# Shaping a minibinder against a BamD-like protein

The surface this binder covers is mostly helical, with aromatic and aliphatic patches set among acidic side chains. It belongs to an outer membrane lipoprotein BamD-like domain-containing protein from unclassified Bacteroidota, and the sequence shown may be one domain of it.

Target: MKTKFLFSALSIAFFFLSCSSSSQKDMGLKKQIDNLEGKLFSQESEYNADDAKQLMDLYIRFADSLPSDSLTPEYLFKAADISMYVSDGMTTIRLLDRIMNNYSMHEKASVSLFLKAFIFDTKLNDTASAHVYYNQYIENYPDKEFNEDARNAIRNLGKTPEQLIDEFEKMNAGIE

Starting binder, 70 residues: MSEEELFIYKLDIIAKANVNALLKLLGPMNKDEKKKEYFKKFLERVEKDKGKYFSEEDIELLKKIYELIK

Predicted starting complex, target first:
């Protein structure tokens, strides 16, 4: 008899703490993100690679815990932005794919496709994949801000920095 | 978003992935005095941030790109 009542009281408390714990976890992650963003991006702070990696991890953990939160696609994009120079191209592509696959109607989805193509082009030196994804951008997002950039990138696939400068200098000599 | 803000946003996205990729924009920037001014403003912001996202080597490359279009 006594253990039955004690068990019922614990079940009610456990249910209440579970709801409270979930809500408190959400505030804790956002608060940690806000604090570290403030530390890392203030004008007086020096760059800290470990803080950048920690912030990237916090963004990813937020997205994993709160996939339906309105901030989640923005935080995934911010993680991808950091990943471009503190991690590697494939990690960045996986983050961009999460945006495109799970948040296809978000404003960052089109930019994520462009960046995916761009990383294959400029970091991974995979011109075949870059060509595929640049064309997907042009086809799916003909009126978006990177359309001309994607077309230009296709024309310049495989060119070295030296070749691009040489072509520019020839163009200037002929413009007169 | 203003035309200036949009163009600087595009420069930031492209340069963060690879600064050399801005060489693909030399023609467009050379044809448009507004874009040259926007690139100058972008470079000023990068220098003010004291290399938070960009190494000294990257900043030197950005300066060379500006000299090509200026």
């Amino acid at each position: 008899m006594k253990t039955k009542f004690l068990f019922s009281a614990l079940s009610i408390a456990f249910f209440f703490l579970s709801c409270s714990s979930s809500s408190q976890k959400d505030m804790g992650l956002k608060k940690q993100i806000d604090n570290l963003e403030g530390k890392l991006f203030s004008q007086e702070s020096e760059y800290n690679a470990d803080d950048a990696k920690q912030l990237m991890d916090l963004y990813i953990r937020f997205a994993d815990s709160l996939p339906s939160d309105s901030l989640t696609p923005e935080y995934l994009f911010k993680a991808a932005d950091i990943s471009m120079y503190v991690s590697d191209g494939m990690t960045t592509i996986r983050l961009l794919d999460r945006i495109m696959n799970n948040y296809s109607m978000h404003e960052k989805a089109s930019v994520s496709l462009f960046l995916k193509a761009f990383i294959f082009d400029t970091k991974l030196n995979d011109t075949a994949s870059a060509h595929v994804y640049y064309n997907q951008y042009i086809e799916n997002y003909p009126d978006k801000e990177f359309n001309e950039d994607a077309r230009n990138a296709i024309r310049n696939l495989g060119k070295t920095p030296e070749q691009l400068i040489d072509e520019f200098e020839k163009m200037n000599a002929g413009i007169e | 978003m203003s035309e200036e803000e949009l163009f600087i946003y595009k420069l930031d996205i492209i340069a963060k992935a690879n600064v050399n990729a801005l060489l693909k924009l030399l023609g467009p920037m050379n044809k448009d005095e507004k874009k040259k001014e926007y690139f100058k403003k972008f470079l000023e912001r990068v220098e003010k941030d004291k290399g938070k996202y960009f190494s000294e080597e990257d900043i030197e490359l950005l300066k060379k790109i500006y000299e090509l279009i200026k």

Every structure and every change in binding here comes from a computational model judging predicted interfaces, with nothing measured. Each round makes substitutions in the running best, which at first is the starting binder.

## Round 1: Ala17Ser/Leu23Arg

Binder Ala17, in helix 1, rests on target Phe118, while Leu23, in helix 2, lies against target Pro161, Leu164 and Ile165. Does Ala17Ser/Leu23Arg reduce predicted binding?

Prediction: Yes, it reduces it. Both new residues keep the same partners, so the contacts offer no clear explanation. Polar groups may simply suit these nonpolar patches less well.

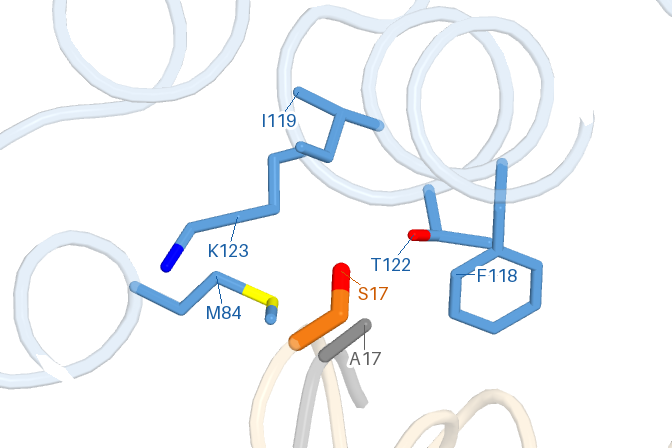
Ala17Ser near target Phe118 and Lys123, with the old side chain gray, the new one orange and target residues blue. Dashes in these pictures mark polar contacts in a single prediction; the text follows the consensus of the predictions, so the two can differ.

## Round 2: Ala17Val/Ala21Asn/Leu26Arg

Binder Ala17 and Ala21 share target Phe118, and Leu26, in helix 2, touches target Phe168. Claim: this variant is a better predicted binder than the running best. Agree or disagree?

Prediction: Disagree; it binds worse. Val17 adds target Met84 and Asn21 adds target Thr122, but Arg26 finds no steady partner. Losing nonpolar contact at 26 is one plausible cause, though the three substitutions cannot be separated.

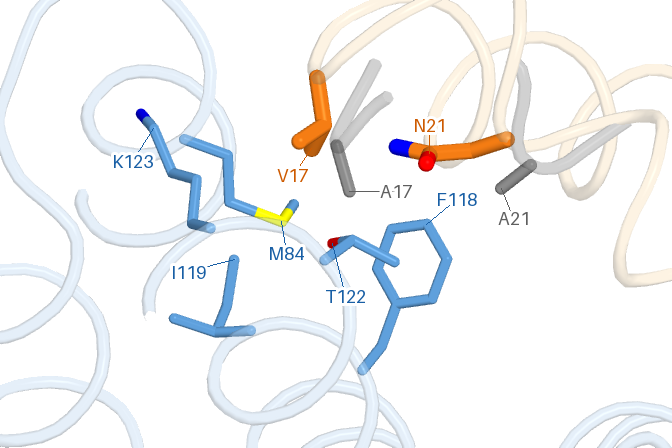
Ala17Val/Ala21Asn beside target Met84, Phe118 and Thr122.

## Round 3: Leu6Tyr/Ile13Val

In binder helix 1, Leu6 touches target Glu145, and Ile13 nestles among target Phe77, Leu115 and Phe146. Does Leu6Tyr/Ile13Val reduce the modelled affinity?

Prediction: Yes, it lowers it. Tyr6 gains hydrogen bonds to target Glu145, but the shorter Val13 no longer reaches target Phe77. A less completely filled hydrophobic pocket may outweigh the new bonds.

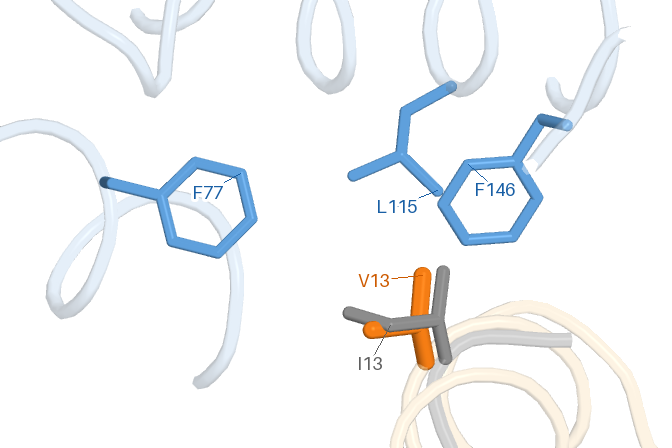
Ile13Val among target Phe77, Leu115 and Phe146.

## Round 4: Lys24Ser/Lys52Leu

Binder Lys24, in helix 2, forms a salt bridge with target Asp121 and touches Asn156. The binder's loop residue Lys52 hydrogen-bonds to target Leu40, Ser42 and Ser45. Does Lys24Ser/Lys52Leu cost us anything in computed binding?

Prediction: No cost; binding about holds, and the starting binder remains the running best. Ser24 meets target Asn156 and Leu164, Leu52 lies on target Tyr47 and Ala52, and binder Tyr53 gains a hydrogen bond to target Asp81. These contacts may offset the lost polar ones.

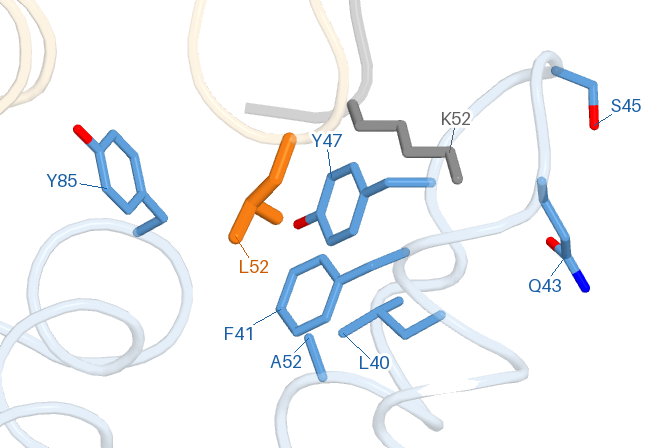
Lys52Leu near target Ser45, Tyr47 and Ala52.

## Round 5: Ile14Lys/Lys64Glu

Binder Ile14, in helix 1, leans on target Phe118, while Lys64, in helix 4, has no lasting target contact. Briefly: Ile14Lys/Lys64Glu and predicted binding?

Prediction: The pair improves it and is carried forward. Lys14 lies along target Phe114 and Phe118 and forms a salt bridge with Asp149. Lysine seems well matched here, offering hydrocarbon to the rings and a positive tip to the acid. Glu64 stays off the interface, though its contribution is not tested separately.

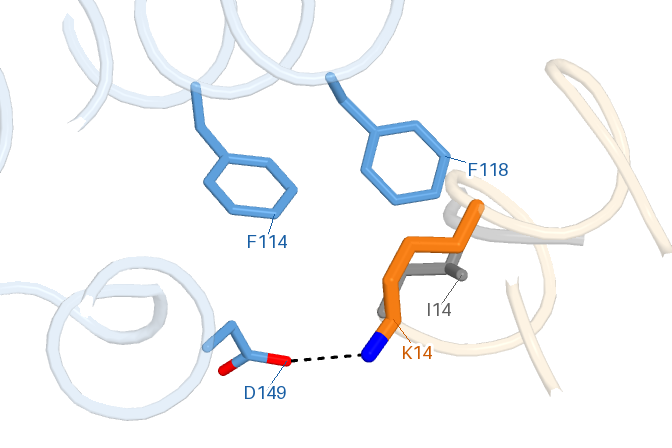
Ile14Lys with target Phe114, Phe118 and Asp149.

## Round 6: Leu26Ala/Gly27Pro

In binder helix 2, Leu26 now covers target Ile165 and Phe168, and Gly27 only grazes target Phe168 and Met171. Does Leu26Ala/Gly27Pro strengthen the binder's modelled hold?

Prediction: No, binding gets weaker. Pro27 settles against target Phe168 and Met171, while binder residues 26 and 68 both lose target Ile165. That trade may be unfavorable in this setting, but the contacts do not establish the cause.

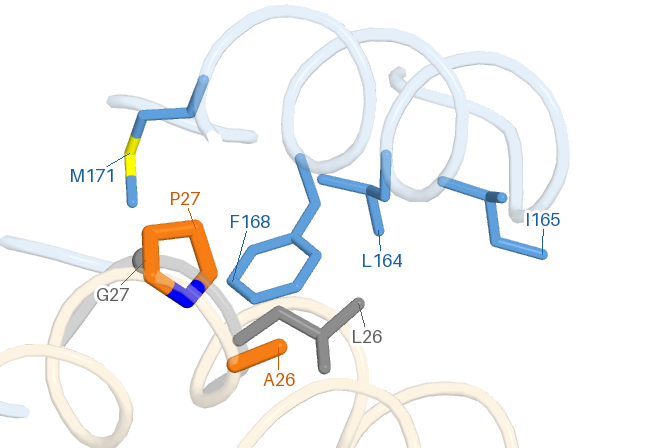
Leu26Ala/Gly27Pro beside target Ile165, Phe168 and Met171.

## Round 7: Leu6Phe/Lys16Tyr/Ala21Asp

Binder Leu6 touches target Glu145, Lys16 in helix 1 pairs with target Asp81, and Ala21 in helix 2 sits on target Phe118 and Thr122. Do these substitutions reduce predicted binding?

Prediction: Yes, by a large margin. The binder shifts position, Phe6 loses steady contact, and Tyr16 meets target Phe118 with the old salt bridge gone. Asp21 pairs with target Lys123 but leaves Phe118. The broken bridge and a carboxylate introduced beside an aromatic ring could both contribute.

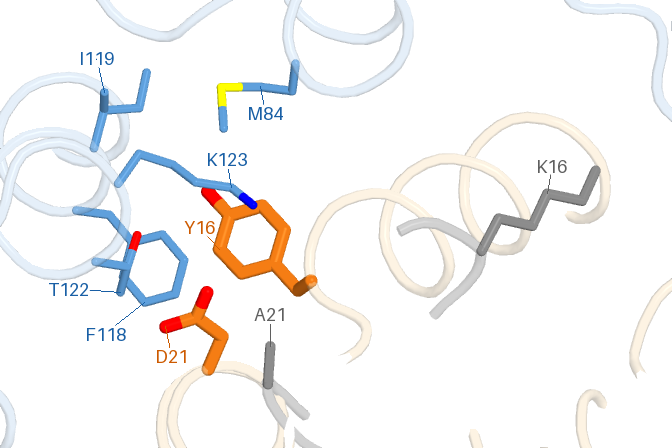
Lys16Tyr/Ala21Asp near target Phe118 and Lys123, with the old binder laid onto the new pose.

## Round 8: Lys24Thr/Leu26Lys

Binder Lys24 bridges to target Asp121 and contacts Asn152, Asn156 and Leu164. Binder Leu26 covers target Ile165 and Phe168. Claim: Lys24Thr/Leu26Lys is expected to bind better than the running best. Agree or disagree?

Prediction: Disagree; it binds far worse. The model cannot place the binder reliably, so new contacts are unknown. Since round 4 tolerates losing the bridge at 24, suspicion falls more on putting a charge at 26, against nonpolar surface.

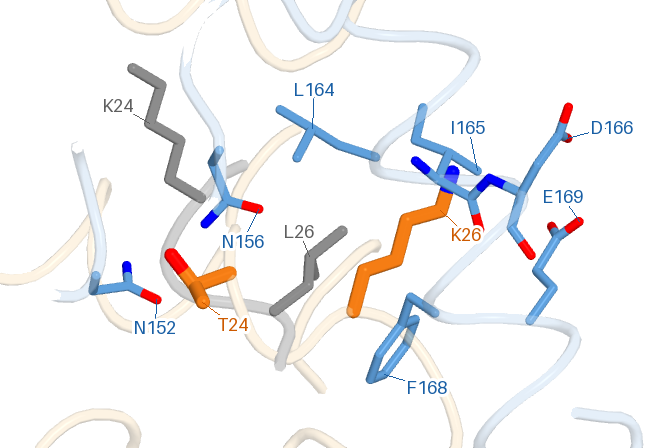
Lys24Thr/Leu26Lys laid onto the earlier design's pose, near target Asn156, Ile165 and Phe168.

## Round 9: Ile13Arg/Leu26Lys

Binder Ile13 currently touches target Leu115, and Leu26 again starts on target Ile165 and Phe168. Does Ile13Arg/Leu26Lys reduce the computed affinity?

Prediction: Yes, sharply. Again no trustworthy arrangement emerges. Both substitutions bring charge to hydrophobic sites, where shedding water is probably costly. Every variant so far with a positive residue at 26 loses ground, although each carries other changes.

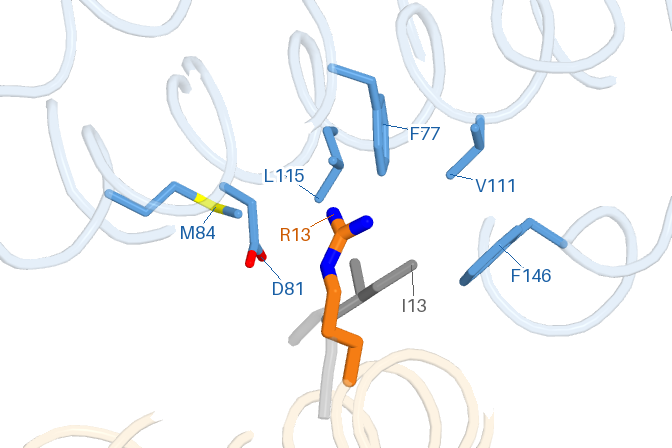
Ile13Arg laid onto the earlier design's pose, near target Phe77, Leu115 and Phe146.

## Round 10: Tyr53Glu/Leu68His

The binder's loop residue Tyr53 lies against target Phe41 and Tyr85, and Leu68, in binder helix 4, touches target Ile165. Does Tyr53Glu/Leu68His cost us any predicted binding?

Prediction: Yes, some binding is lost. Glu53 hardly reaches target Phe41, and His68 trades its packing for a hydrogen bond to target Glu169. That bond probably cannot repay the lost nonpolar contact.

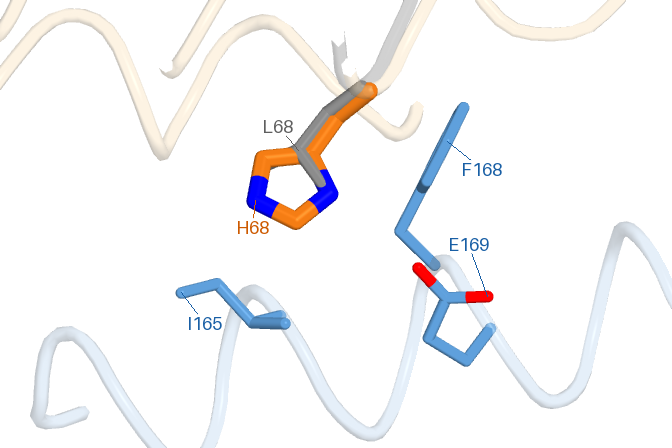
Leu68His near target Ile165, Phe168 and Glu169.

## Round 11: Lys24Arg/Leu26Ala

Binder Lys24 still pairs with target Asp121, and Leu26 still spans target Ile165 and Phe168. Briefly: what does Lys24Arg/Leu26Ala do to modelled binding?

Prediction: It improves it, giving a new running best. Arg24 keeps the salt bridge and the packing against target Asn156 and Leu164, while Ala26 retains only target Phe168. Arginine's broad charged group may fit better. Leu26Ala also appears in the unsuccessful round 6, which points toward Arg24 without isolating it.

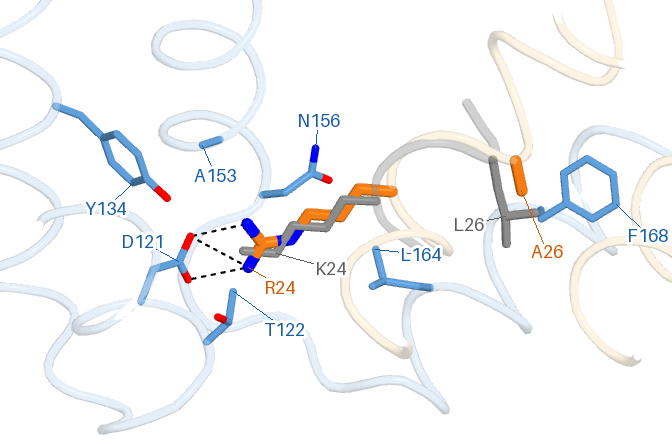
Lys24Arg/Leu26Ala with target Asp121, Asn156, Leu164 and Phe168.

## Round 12: Gly27Pro/Pro28Glu/Asp58Glu

Binder Gly27 just brushes target Phe168 and Met171. Binder Pro28, in helix 2, and Asp58, in helix 4, have no regular target partners. Do these substitutions strengthen the predicted hold?

Prediction: Yes, they strengthen binding, and all three are kept. Pro27 presses on target Phe168 and Met171, while neither glutamate makes steady contact. Gly27Pro is also part of round 6, so context appears to matter: here Arg24 is present, and the helix avoids consecutive prolines.

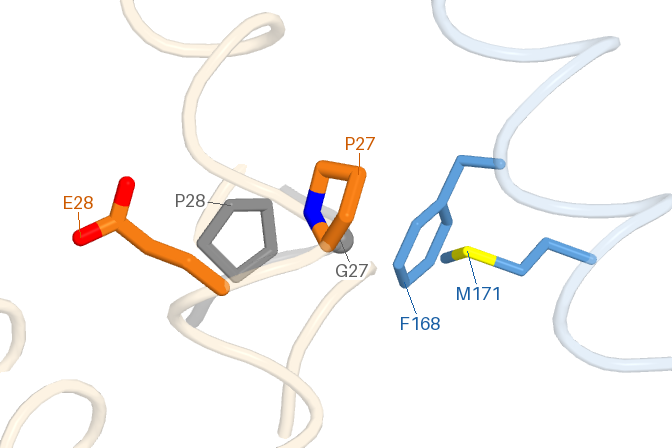
Gly27Pro/Pro28Glu near target Phe168 and Met171.

## Round 13: Ala26Ile/Tyr53Ile

Binder Ala26 touches target Phe168, and Tyr53 rests on target Phe41. Does Ala26Ile/Tyr53Ile reduce computed binding?

Prediction: No, binding roughly holds, and the running best is unchanged. Ile26 keeps target Phe168, and Ile53 moves to target Tyr47 and Tyr85. Both positions seem to accept more than one hydrophobic shape.

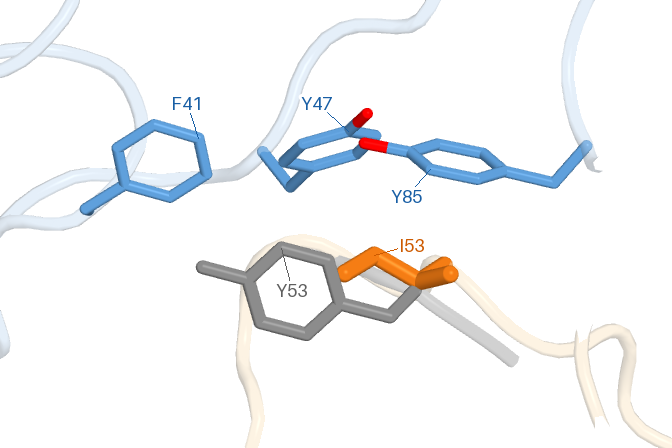
Tyr53Ile among target Phe41, Tyr47 and Tyr85.

## Round 14: Tyr9Trp/Ala21Met/Pro27Leu

Binder Tyr9, in helix 1, meets target Phe146, Ala21 meets target Phe118, and Pro27 meets target Phe168 and Met171. Claim: this variant beats the running best in predicted binding. Agree or disagree?

Prediction: Disagree; it binds worse. Trp9 adds target Phe77 and Val111, Leu27 adds target Leu164 and Glu167, and Met21 keeps its partner. Yet binder Ile13 loses target Phe146, and binder Tyr53 loses target Phe41. The extra bulk may disturb the fit elsewhere.

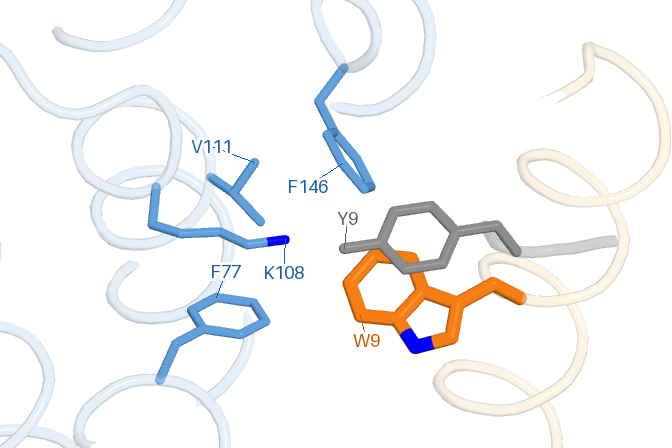
Tyr9Trp near target Phe77, Val111 and Phe146.

## Round 15: Lys14Phe/Arg24Tyr

Binder Lys14 and Arg24 form salt bridges with target Asp149 and Asp121, respectively. Does Lys14Phe/Arg24Tyr reduce the expected affinity?

Prediction: Yes, it reduces it. Phe14 preserves the packing, and Tyr24 hydrogen-bonds to target Asp121, but both bridges disappear. Binder Glu28 also comes near the like charge of target Asp149. Poorer charge matching is the likely reason.

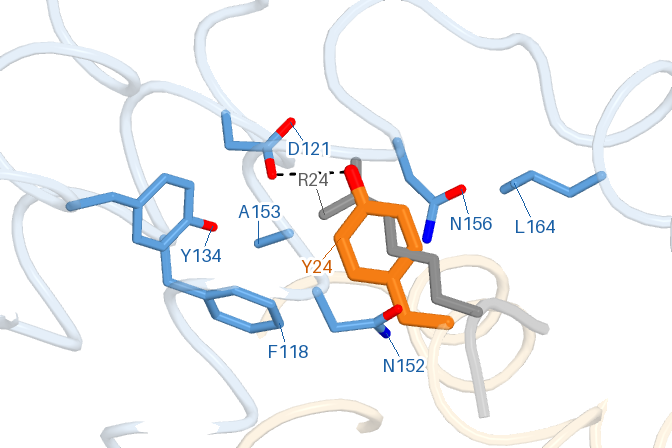
Arg24Tyr beside target Phe118, Asp121 and Asn156.

## Round 16: Tyr9Trp/Lys14Asp/Lys52Glu

Binder Tyr9 touches target Phe146, Lys14 pairs with target Asp149, and Lys52 hydrogen-bonds to target Ser42 and Ser45. Do these substitutions cost us anything in modelled binding?

Prediction: Yes, a great deal. Trp9 packs more widely, but Asp14 keeps only target Phe118, and Glu52 rests on target Tyr47 without the hydrogen bonds. The charge reversals probably hurt, particularly near target Asp149, though Trp9 may share the blame.

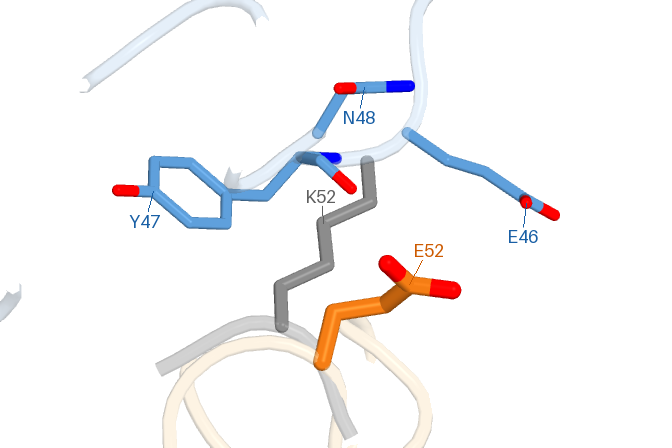
Lys52Glu near target Glu46, Tyr47 and Asn48, with the old binder laid onto the new pose.

## The overall best

The best design comes from round 12. It carries Ile14Lys/Lys24Arg/Leu26Ala/Gly27Pro/Pro28Glu/Asp58Glu/Lys64Glu and is predicted to bind far better than the start, with a confidently modelled interface.

Final binder: MSEEELFIYKLDIKAKANVNALLRLAPEMNKDEKKKEYFKKFLERVEKDKGKYFSEEEIELLKEIYELIK

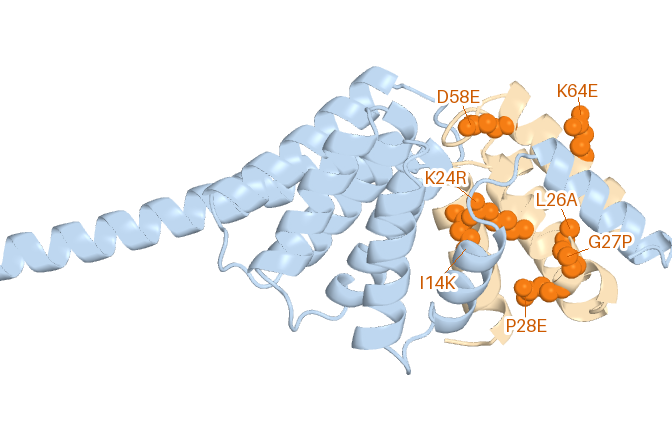
The final complex, with the target pale blue, the binder pale orange and side chains that differ from the start as orange spheres.

## What this target wants

Because the substitutions come in groups, these preferences are inferences. The predictions favor long, positive binder side chains facing the target's acids: Lys10 and Lys14 at target Asp149, Lys16 at target Asp81, and Arg24 at target Asp121.

They also favor well-fitted nonpolar packing. Binder Tyr9 and Ile13 cover target Phe146, small Ala17 and Ala21 sit on target Phe118, and Leu23 meets target Pro161, Leu164 and Ile165. Around target Phe168, the binder does well with alanine or isoleucine at 26, Pro27 alongside Glu28, and Leu68. Its loop appears more permissive, accepting lysine or leucine at 52 and tyrosine or isoleucine at 53.

The predictions argue against charge at binder positions 13, 21, 23, 26 and 53, against acids at 14 and 52, and against adding bulk merely to touch more of the target.